The target is the damage-inducible protein DinB from Chryseobacterium.

Target sequence: METPLQLANRFREVYLNGEWVVYTNYKTQLSETGREVLIKKVEDLNTIESIAFHIHYYVHGVLNVLEGGTLDISDKYSFDFPPTKSGEEWKSFLTTFISDCEKFADIIEKMSDEDLDGDFSENRYGSKRKNINALIEHGYYHLGQIILIKKLIK

Starting minibinder sequence: GKDYFDASELEALYLQVKMVIELNREEQKELKEEIFSIDLSGMDNNEKAKEKVKKIIKKEKDKIKGALKNFFGEKDAKEFEKLVELVLS

Predicted starting complex, target first:
């Protein structure tokens, strides 16, 4: 069984600090990509900015539950975000995104195995471990999507 | 410029398949063995690794789309299909 620290580090790898193969993770990709690329529309695909909002939506929603709140996310709103109006607004979002990811990993690391294997919300969504793993895999999918979109823009 | 050693493209394709493996482990045993045999660390062989990953995605496209739909909803599944059409065409 994966320990809380091992699970936290897998979350950190995809979101904050992964250097596996090509030194890529959300923090790196979103911090180092110019805003003109982040907001560029390719065909009918979502922009990189919109994908970042989408990923943050799920991270923030799960974080809220881990902090004792309710599960307030819904798939029908998971891309329902207005674009930022300036680079400063984007930087503010990115600061929040990174901070939420850091807090998320810190909370996971401090959990016991019993906490992780406990119910996520209302006996309807499986364990906390299951939902944290879903965030990791969903995170990998959209990280790959961002890299592919950047390739298409060039 | 050369087009075939884009490490970011290879990593992106690998990440698309990795998600399917982790979400459908029992039903994706063969896919897991295929993808985990790929050595992404060898820069001189990135083109071969890239083509192997592209083959897996073409072969397993409907399973990947299904996994996305089941775990993350219809919007993610439709986006994947469009990305595959644009990248692998």
């Amino acid at each position: 069984m994966e320990t809380p620290l091992q699970l936290a580090n897998r979350f950190r790898e995809v979101y904050l600090n992964g250097e596996w193969v090509v030194y890529t993770n959300y923090k790196t990709q979103l911090s180092e990509t110019g805003r003109e690329v982040l907001i560029k529309k390719v065909e009918d695909l979502n922009t990189i900015e919109s994908i970042a909002f989408h990923i943050h939506y799920y991270v923030h929603g799960v974080l809220n539950v881990l902090e004792g709140g309710t599960l307030d996310i819904s798939d029908k709103y998971s891309f329902d975000f207005p674009p930022t109006k300036s680079g400063e607004e984007w930087k503010s979002f990115l600061t929040t995104f990174i901070s939420d990811c850091e807090k998320f990993a810190d909370i996971i690391e401090k959990m016991s195995d019993e906490d992780l294997d406990g119910d996520f919300s209302e006996n309807r969504y499986g364990s906390k471990r299951k939902n944290i793993n879903a965030l990791i895999e969903h995170g990998y999918y959209h990280l790959g999507q961002i890299i592919l979109i950047k390739k298409l823009i060039k | 410029g050369k087009d075939y050693f884009d490490a970011s493209e290879l990593e992106a394709l690998y990440l698309q398949v990795k998600m399917v493996i982790e979400l459908n482990r029992e039903e994706q045993k063969e896919l897991k063995e295929e993808i985990f045999s790929i050595d992404l660390s060898g820069m001189d062989n990135n083109e071969k690794a890239k083509e192997k990953v592209k083959k897996i995605i073409k072969k397993e496209k409907d399973k990947i789309k299904g996994a996305l739909k089941n775990f993350f909803g219809e919007k993610d599944a439709k986006e994947f299909e469009k990305l595959v059409e644009l990248v692998l065409s």

All structures and changes in binding described here are predicted by computation, not measured.

## Candidate 1

In the starting binder, A12 rests against target I147 and L148, K82 lies along target L45 and forms a salt bridge with D44, and S8 has no steady contact. Is S8A+A12L+K82G expected to keep, gain or lose binding?

Result: Likely to lose binding. The variant cannot be placed reliably on the target. Crowding at position 12 and removal of the salt bridge are both plausible causes.

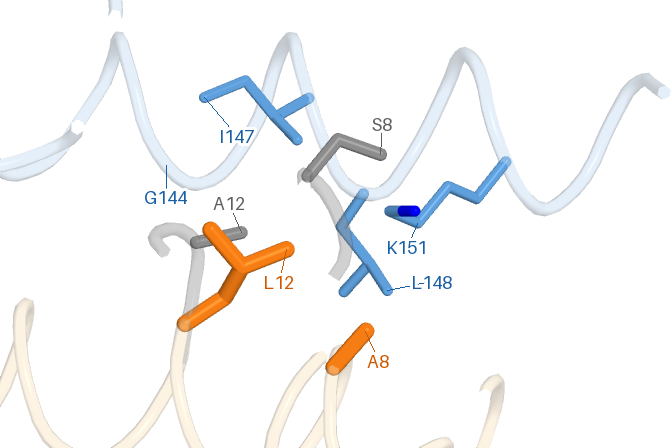
Binder A12L and S8A near target G144, I147, L148 and K151, with old side chains gray, new ones orange and target residues blue. In every panel, a dashed line is a polar contact in that particular model; a bond that most other predictions lack is treated as absent in the text.

## Candidate 2

Binder L23 touches target E137, binder L68 meets target Y141, and binder E79 hydrogen-bonds to target N46 and Q145. Does L23V+L68G+E79R improve predicted binding over the starting design?

Result: No, it makes it worse, and no dependable complex emerges. Glycine removes a hydrophobic side chain from helix 3, and arginine cannot accept hydrogen bonds as glutamate does, so either may contribute.

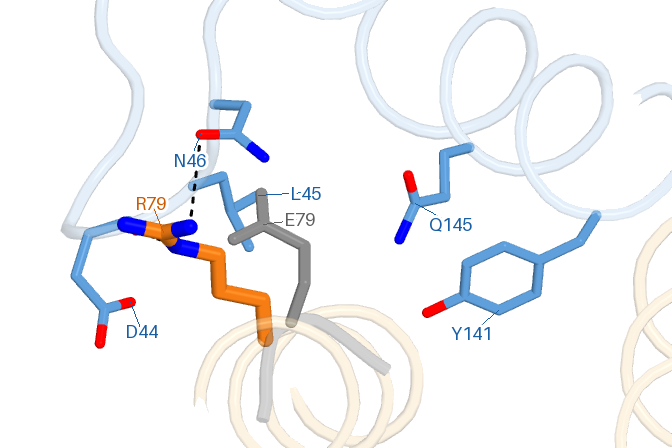
Binder E79R beside target D44, L45, N46, Y141 and Q145.

## Candidate 3

Binder A12, in helix 1, points its methyl group at target I147 and L148. Is the A12G variant predicted to bind worse than the starting design?

Result: No, it is far better, and becomes the best design so far. G12 only grazes target G144, I147 and L148, but binder A7 now reaches target T24 and I147, and binder E11 hydrogen-bonds to the backbone of target Y23. Removing the methyl group probably lets this end of the binder settle closer.

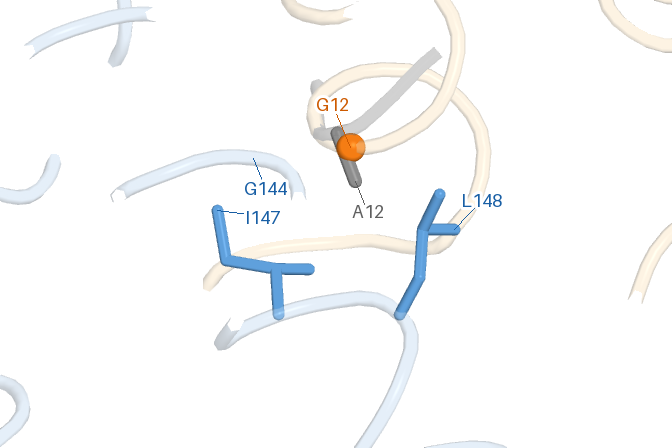
Binder A12G facing target G144, I147 and L148.

## Candidate 4

Binder L15 sits among target V22, Y140, L143 and G144, while binder V87, in helix 4, meets target L148 and L152. What is the predicted effect of L15V+V87Y on binding?

Result: Negative, and strongly so. With no reliable pose, the cause is uncertain: valine may underfill the hydrophobic site at position 15, or tyrosine may be too large at 87.

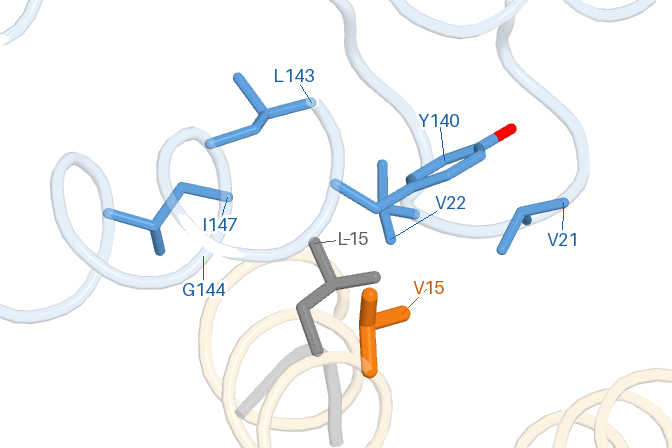
Binder L15V among target V21, V22, Y140, L143, G144 and I147.

## Candidate 5

Binder K18 touches target V21 and Y140 and forms a salt bridge with E137. Binder L40, in a loop, has no steady target contact. Does K18R+L40Y leave predicted binding unchanged?

Result: No, it goes up, and both substitutions are carried forward. R18 keeps the salt bridge and the Y140 contact but leaves V21, while Y40 finds no steady partner on the target. Arginine's broad, flat charged group may suit this site better, although an indirect effect of Y40 cannot be excluded.

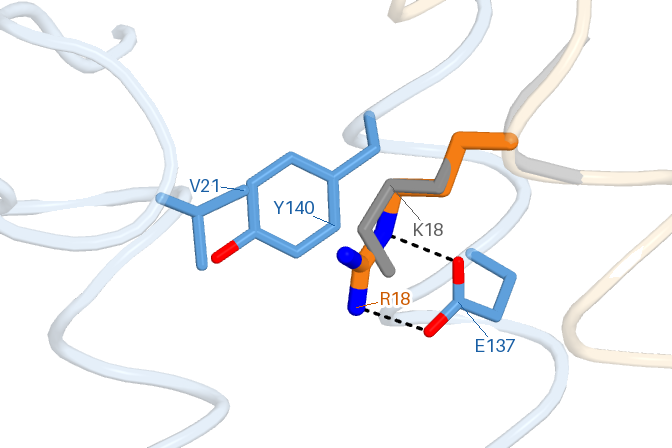
Binder K18R with target V21, E137 and Y140.

## Candidate 6

Binder S8, in the loop before helix 1, lightly brushes target I147 and K151. Should we expect S8E to keep, gain or lose binding?

Result: Likely to lose binding, so serine stays. E8 only skims I147 and forms no salt bridge with K151. Binder E9 and F71 gain contacts with target K151 and A134, respectively, but the A7 and E11 contacts that came with A12G disappear. The longer, charged side chain may displace the loop.

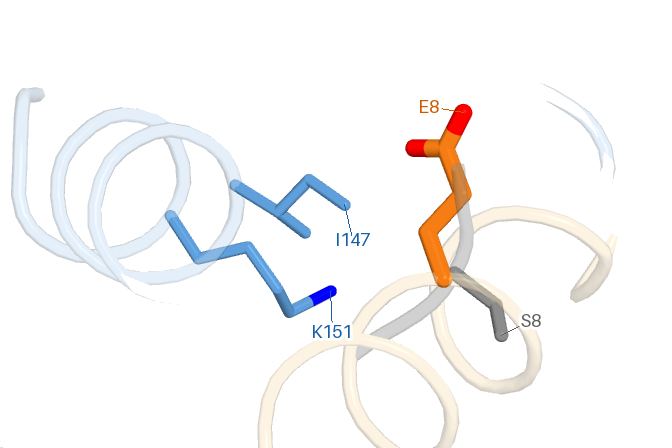
Binder S8E near target I147 and K151.

## Candidate 7

Binder G12 lies just within reach of target G144, I147 and L148, and binder M19 makes slight contact with target E137 and Y141. Is G12H+M19I predicted to improve binding?

Result: No, it makes binding far worse, and the bound arrangement is uncertain. A histidine ring probably cannot fit where even alanine does worse than glycine, though isoleucine may share the blame.

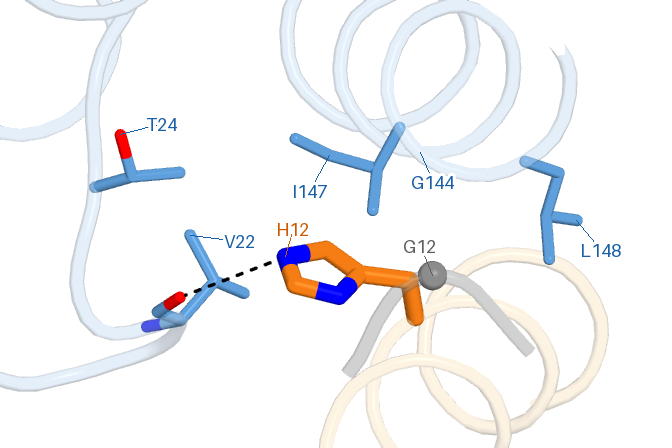
Binder G12H with target V22, T24, G144, I147 and L148.

## Candidate 8

Binder L23 leans on target E137. Binder E79 lies against target L45 and N46, hydrogen-bonding to both the backbone and side chain of N46. Is L23M+E79D predicted to bind worse than the best design so far?

Result: No, it is about equivalent, and is not adopted. M23 adds a contact with target A134, while D79 keeps the hydrogen bonds but loses the packing. The shorter acid seems adequate, unless a gain and a loss are cancelling.

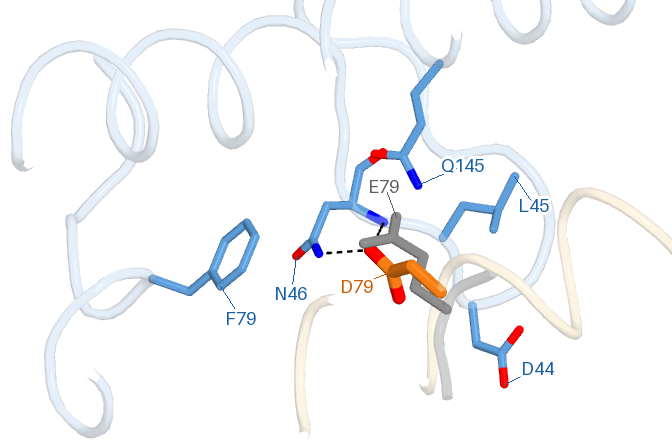
Binder E79D beside target D44, L45, N46, F79 and Q145.

## Candidate 9

In helix 1, binder Q16 touches target Y141 and L148 and hydrogen-bonds to the Y141 backbone. One turn along, M19 grazes target E137 and Y141. What is the computed effect of Q16M+M19G on binding?

Result: Positive, and both substitutions are kept. M16 gives up the hydrogen bond and fits against target Y141, G144 and L148. G19 brushes target E137, Y140 and Y141, and binder L23 now reaches target A134. A flexible nonpolar side chain plausibly suits this hydrophobic patch, while glycine may allow a closer approach.

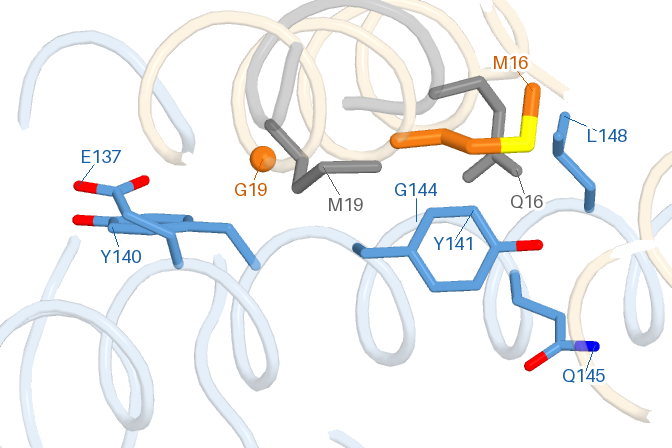
Binder Q16M and M19G opposite target E137, Y140, Y141, G144, Q145 and L148.

## Candidate 10

Binder F5 rests on target T28 and E32, binder E11 touches target V22, and binder E79 hydrogen-bonds to target N46. Does F5H+E11W+E79R leave modelled binding unchanged?

Result: No, it drops sharply, and no trustworthy pose is found. Both candidates containing E79R fare badly, consistent with a need for a hydrogen-bond acceptor there, but neither isolates that substitution.

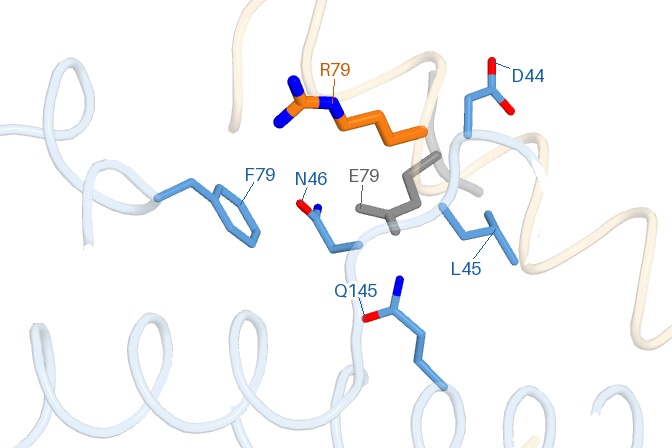
Binder E79R near target D44, L45, N46, F79 and Q145, with the variant laid onto the earlier design's pose.

## Candidate 11

Binder S8 skims target I147 and K151, binder E11 meets target V22, and binder L86 nestles against target E43, L45 and L152. Is S8I+E11I+L86M expected to keep, gain or lose binding?

Result: Likely to lose a great deal. I8 still grazes I147 and I11 keeps V22, but M86 leaves L45. Binder A7 loses its contact with target I147 and its backbone hydrogen bond to K151, and the salt bridge from binder R18 breaks. As with S8E, a larger residue at position 8 may unsettle the loop.

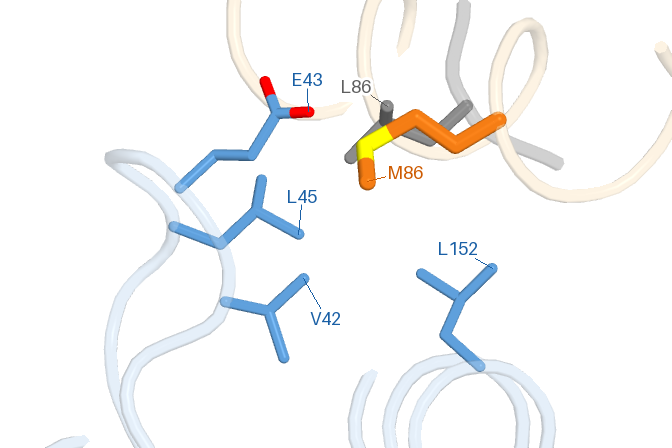
Binder L86M among target V42, E43, L45 and L152.

## Candidate 12

Binder R18 pairs with target E137, binder L68 touches target Y141, and binder E79 engages target L45 and N46. Does R18K+L68E+E79Q improve predicted binding?

Result: No, it makes it much worse. K18 touches target V21 and Y140 without the salt bridge, E68 has no steady contact, and binder A7 again lets go. Q79 still hydrogen-bonds to the target backbone, at D44 and N46. Replacing leucine with a charge beside the Y141 ring is a plausible cost, though not a separable one.

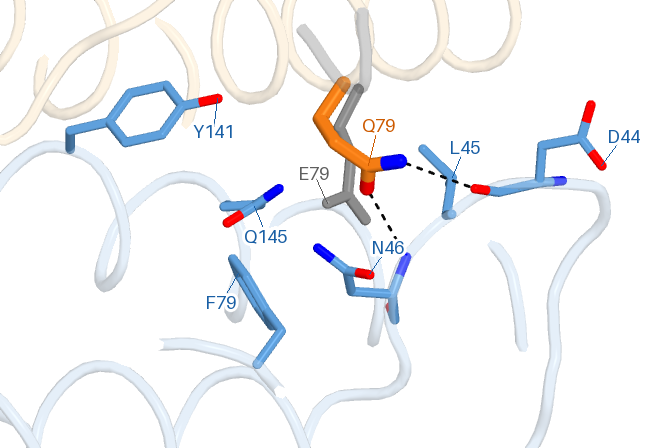
Binder E79Q with target D44, L45, N46, F79, Y141 and Q145.

## Candidate 13

Binder F5, in the opening loop, lies on target T28 and E32, while binder E9 hardly reaches target L148 and K151. Is F5L+E9I expected to bind worse than the best design so far?

Result: Yes, far worse. I9 presses against L148 and K151, but L5 has no steady contact. Binder A7 loses its hold, binder M16 leaves target L148, and binder R25 comes near the like-charged target R10. The new packing may come at the price of a poorer overall fit.

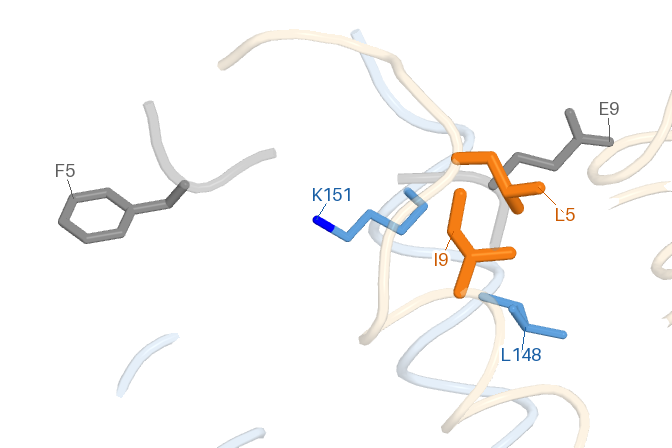
Binder F5L and E9I with target L148 and K151, the old binder laid onto the new pose.

## Candidate 14

Binder M16 covers target Y141, G144 and L148, and binder L83, in helix 4, sits against target L45, Q145 and L148. How is M16Q+L83I predicted to affect binding?

Result: Negatively, by a wide margin. Both new residues keep those partners, and Q16 adds Q145. Binder D76 gains contact with target Y141, while binder A7 loses its hydrogen bond to target K151. These changes do not readily explain so large a drop.

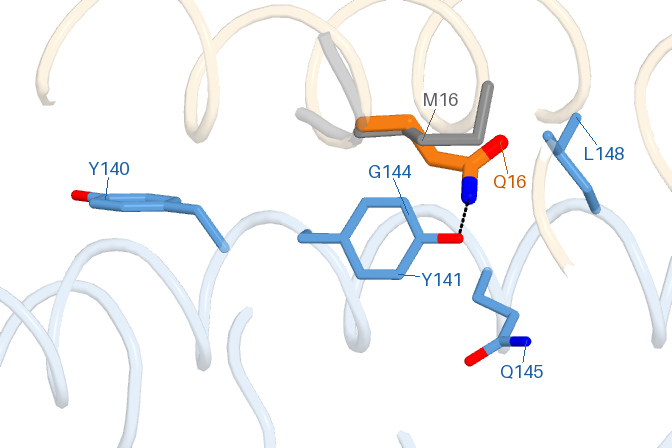
Binder M16Q facing target Y140, Y141, G144, Q145 and L148.

## Candidate 15

Along helix 1, binder E11 touches target V22, binder E22 lies against target E137, and binder L23 meets target A134 and E137. Does E11Q+E22N+L23V leave predicted binding unchanged?

Result: No, it goes up, and all three substitutions are carried forward. Each keeps its partners, while binder F72 gains a contact with target E137 and binder D76 a hydrogen bond to target H54. Removing the negative charge beside E137 may relieve repulsion, but no single substitution can be credited.

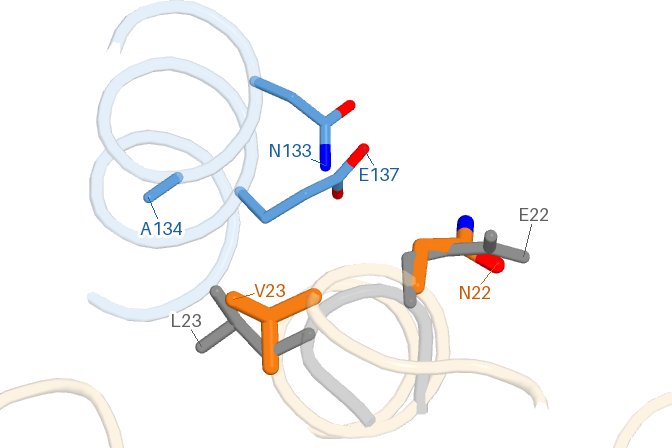
Binder L23V and E22N near target N133, A134 and E137.

## Candidate 16

Binder E9 brushes target L148 and K151. Binder K75, in helix 4, rests on target F79 and hydrogen-bonds to the backbone of target K76. Would E9I+K75E be expected to keep, gain or lose binding?

Result: Likely to lose binding, heavily. I9 settles on L148, and E75 keeps F79 while hydrogen-bonding to target N46 instead. Despite some new contacts elsewhere, binder A7 releases target I147 and K151, and binder D76 loses target H54. Both E9I variants lose the A7 contacts, suggesting that isoleucine shifts the loop, although it is never tested alone.

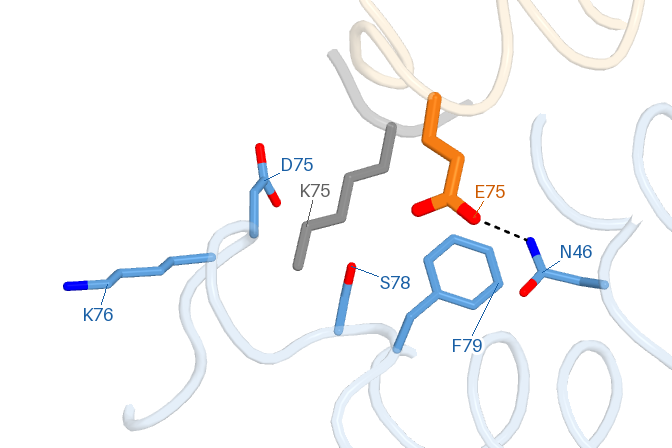
Binder K75E beside target N46, D75, K76, S78 and F79.

## What the predictions favor

Candidate 15 is the best design overall, with far better predicted binding than the start. It carries E11Q+A12G+Q16M+K18R+M19G+E22N+L23V+L40Y, and its complex is modelled with confidence.

Final sequence: GKDYFDASELQGLYLMVRGVINVNREEQKELKEEIFSIDYSGMDNNEKAKEKVKKIIKKEKDKIKGALKNFFGEKDAKEFEKLVELVLS

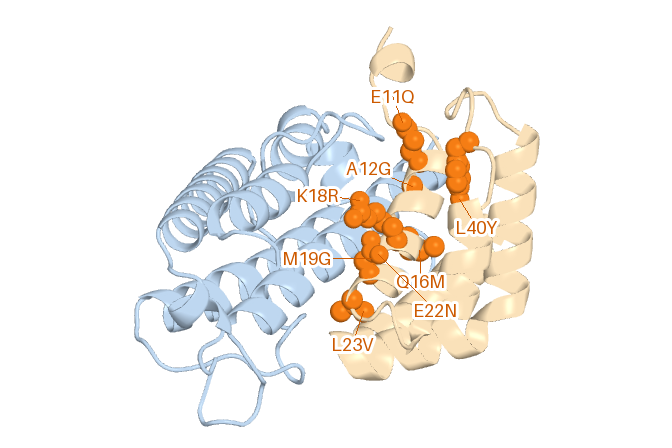
The final complex, with the target pale blue, the binder pale orange and side chains that differ from the start as orange spheres.

The predictions favor a close, largely hydrophobic fit along the target helix from A134 to L152. The clearest preference is glycine at binder position 12, opposite target G144. Around it, binder L15 and M16 supply nonpolar packing, binder V20, L68, F72 and F80 gather around target Y141, and binder L83, L86 and V87 cover the patch formed by target L45, L148 and L152. Methionine at 16 with glycine at 19, arginine at 18, and neutral amides at 11 and 22 are favored as parts of combined substitutions.

Polar anchors complete the modelled interface. Binder D76 hydrogen-bonds to target H54, H138 and H142, an acid of either length at binder position 79 engages target N46, and the backbone of binder A7 holds target K151.

The predictions argue against glutamate at binder position 8 and, less directly, against bulky residues at 12 or 87, a smaller one at 15, isoleucine at 9, loss of the hydrophobic side chains at 5 or 68, and charge reversal at 75 or 79. They favor keeping the loop around binder A7 seated over adding a local contact that dislodges it.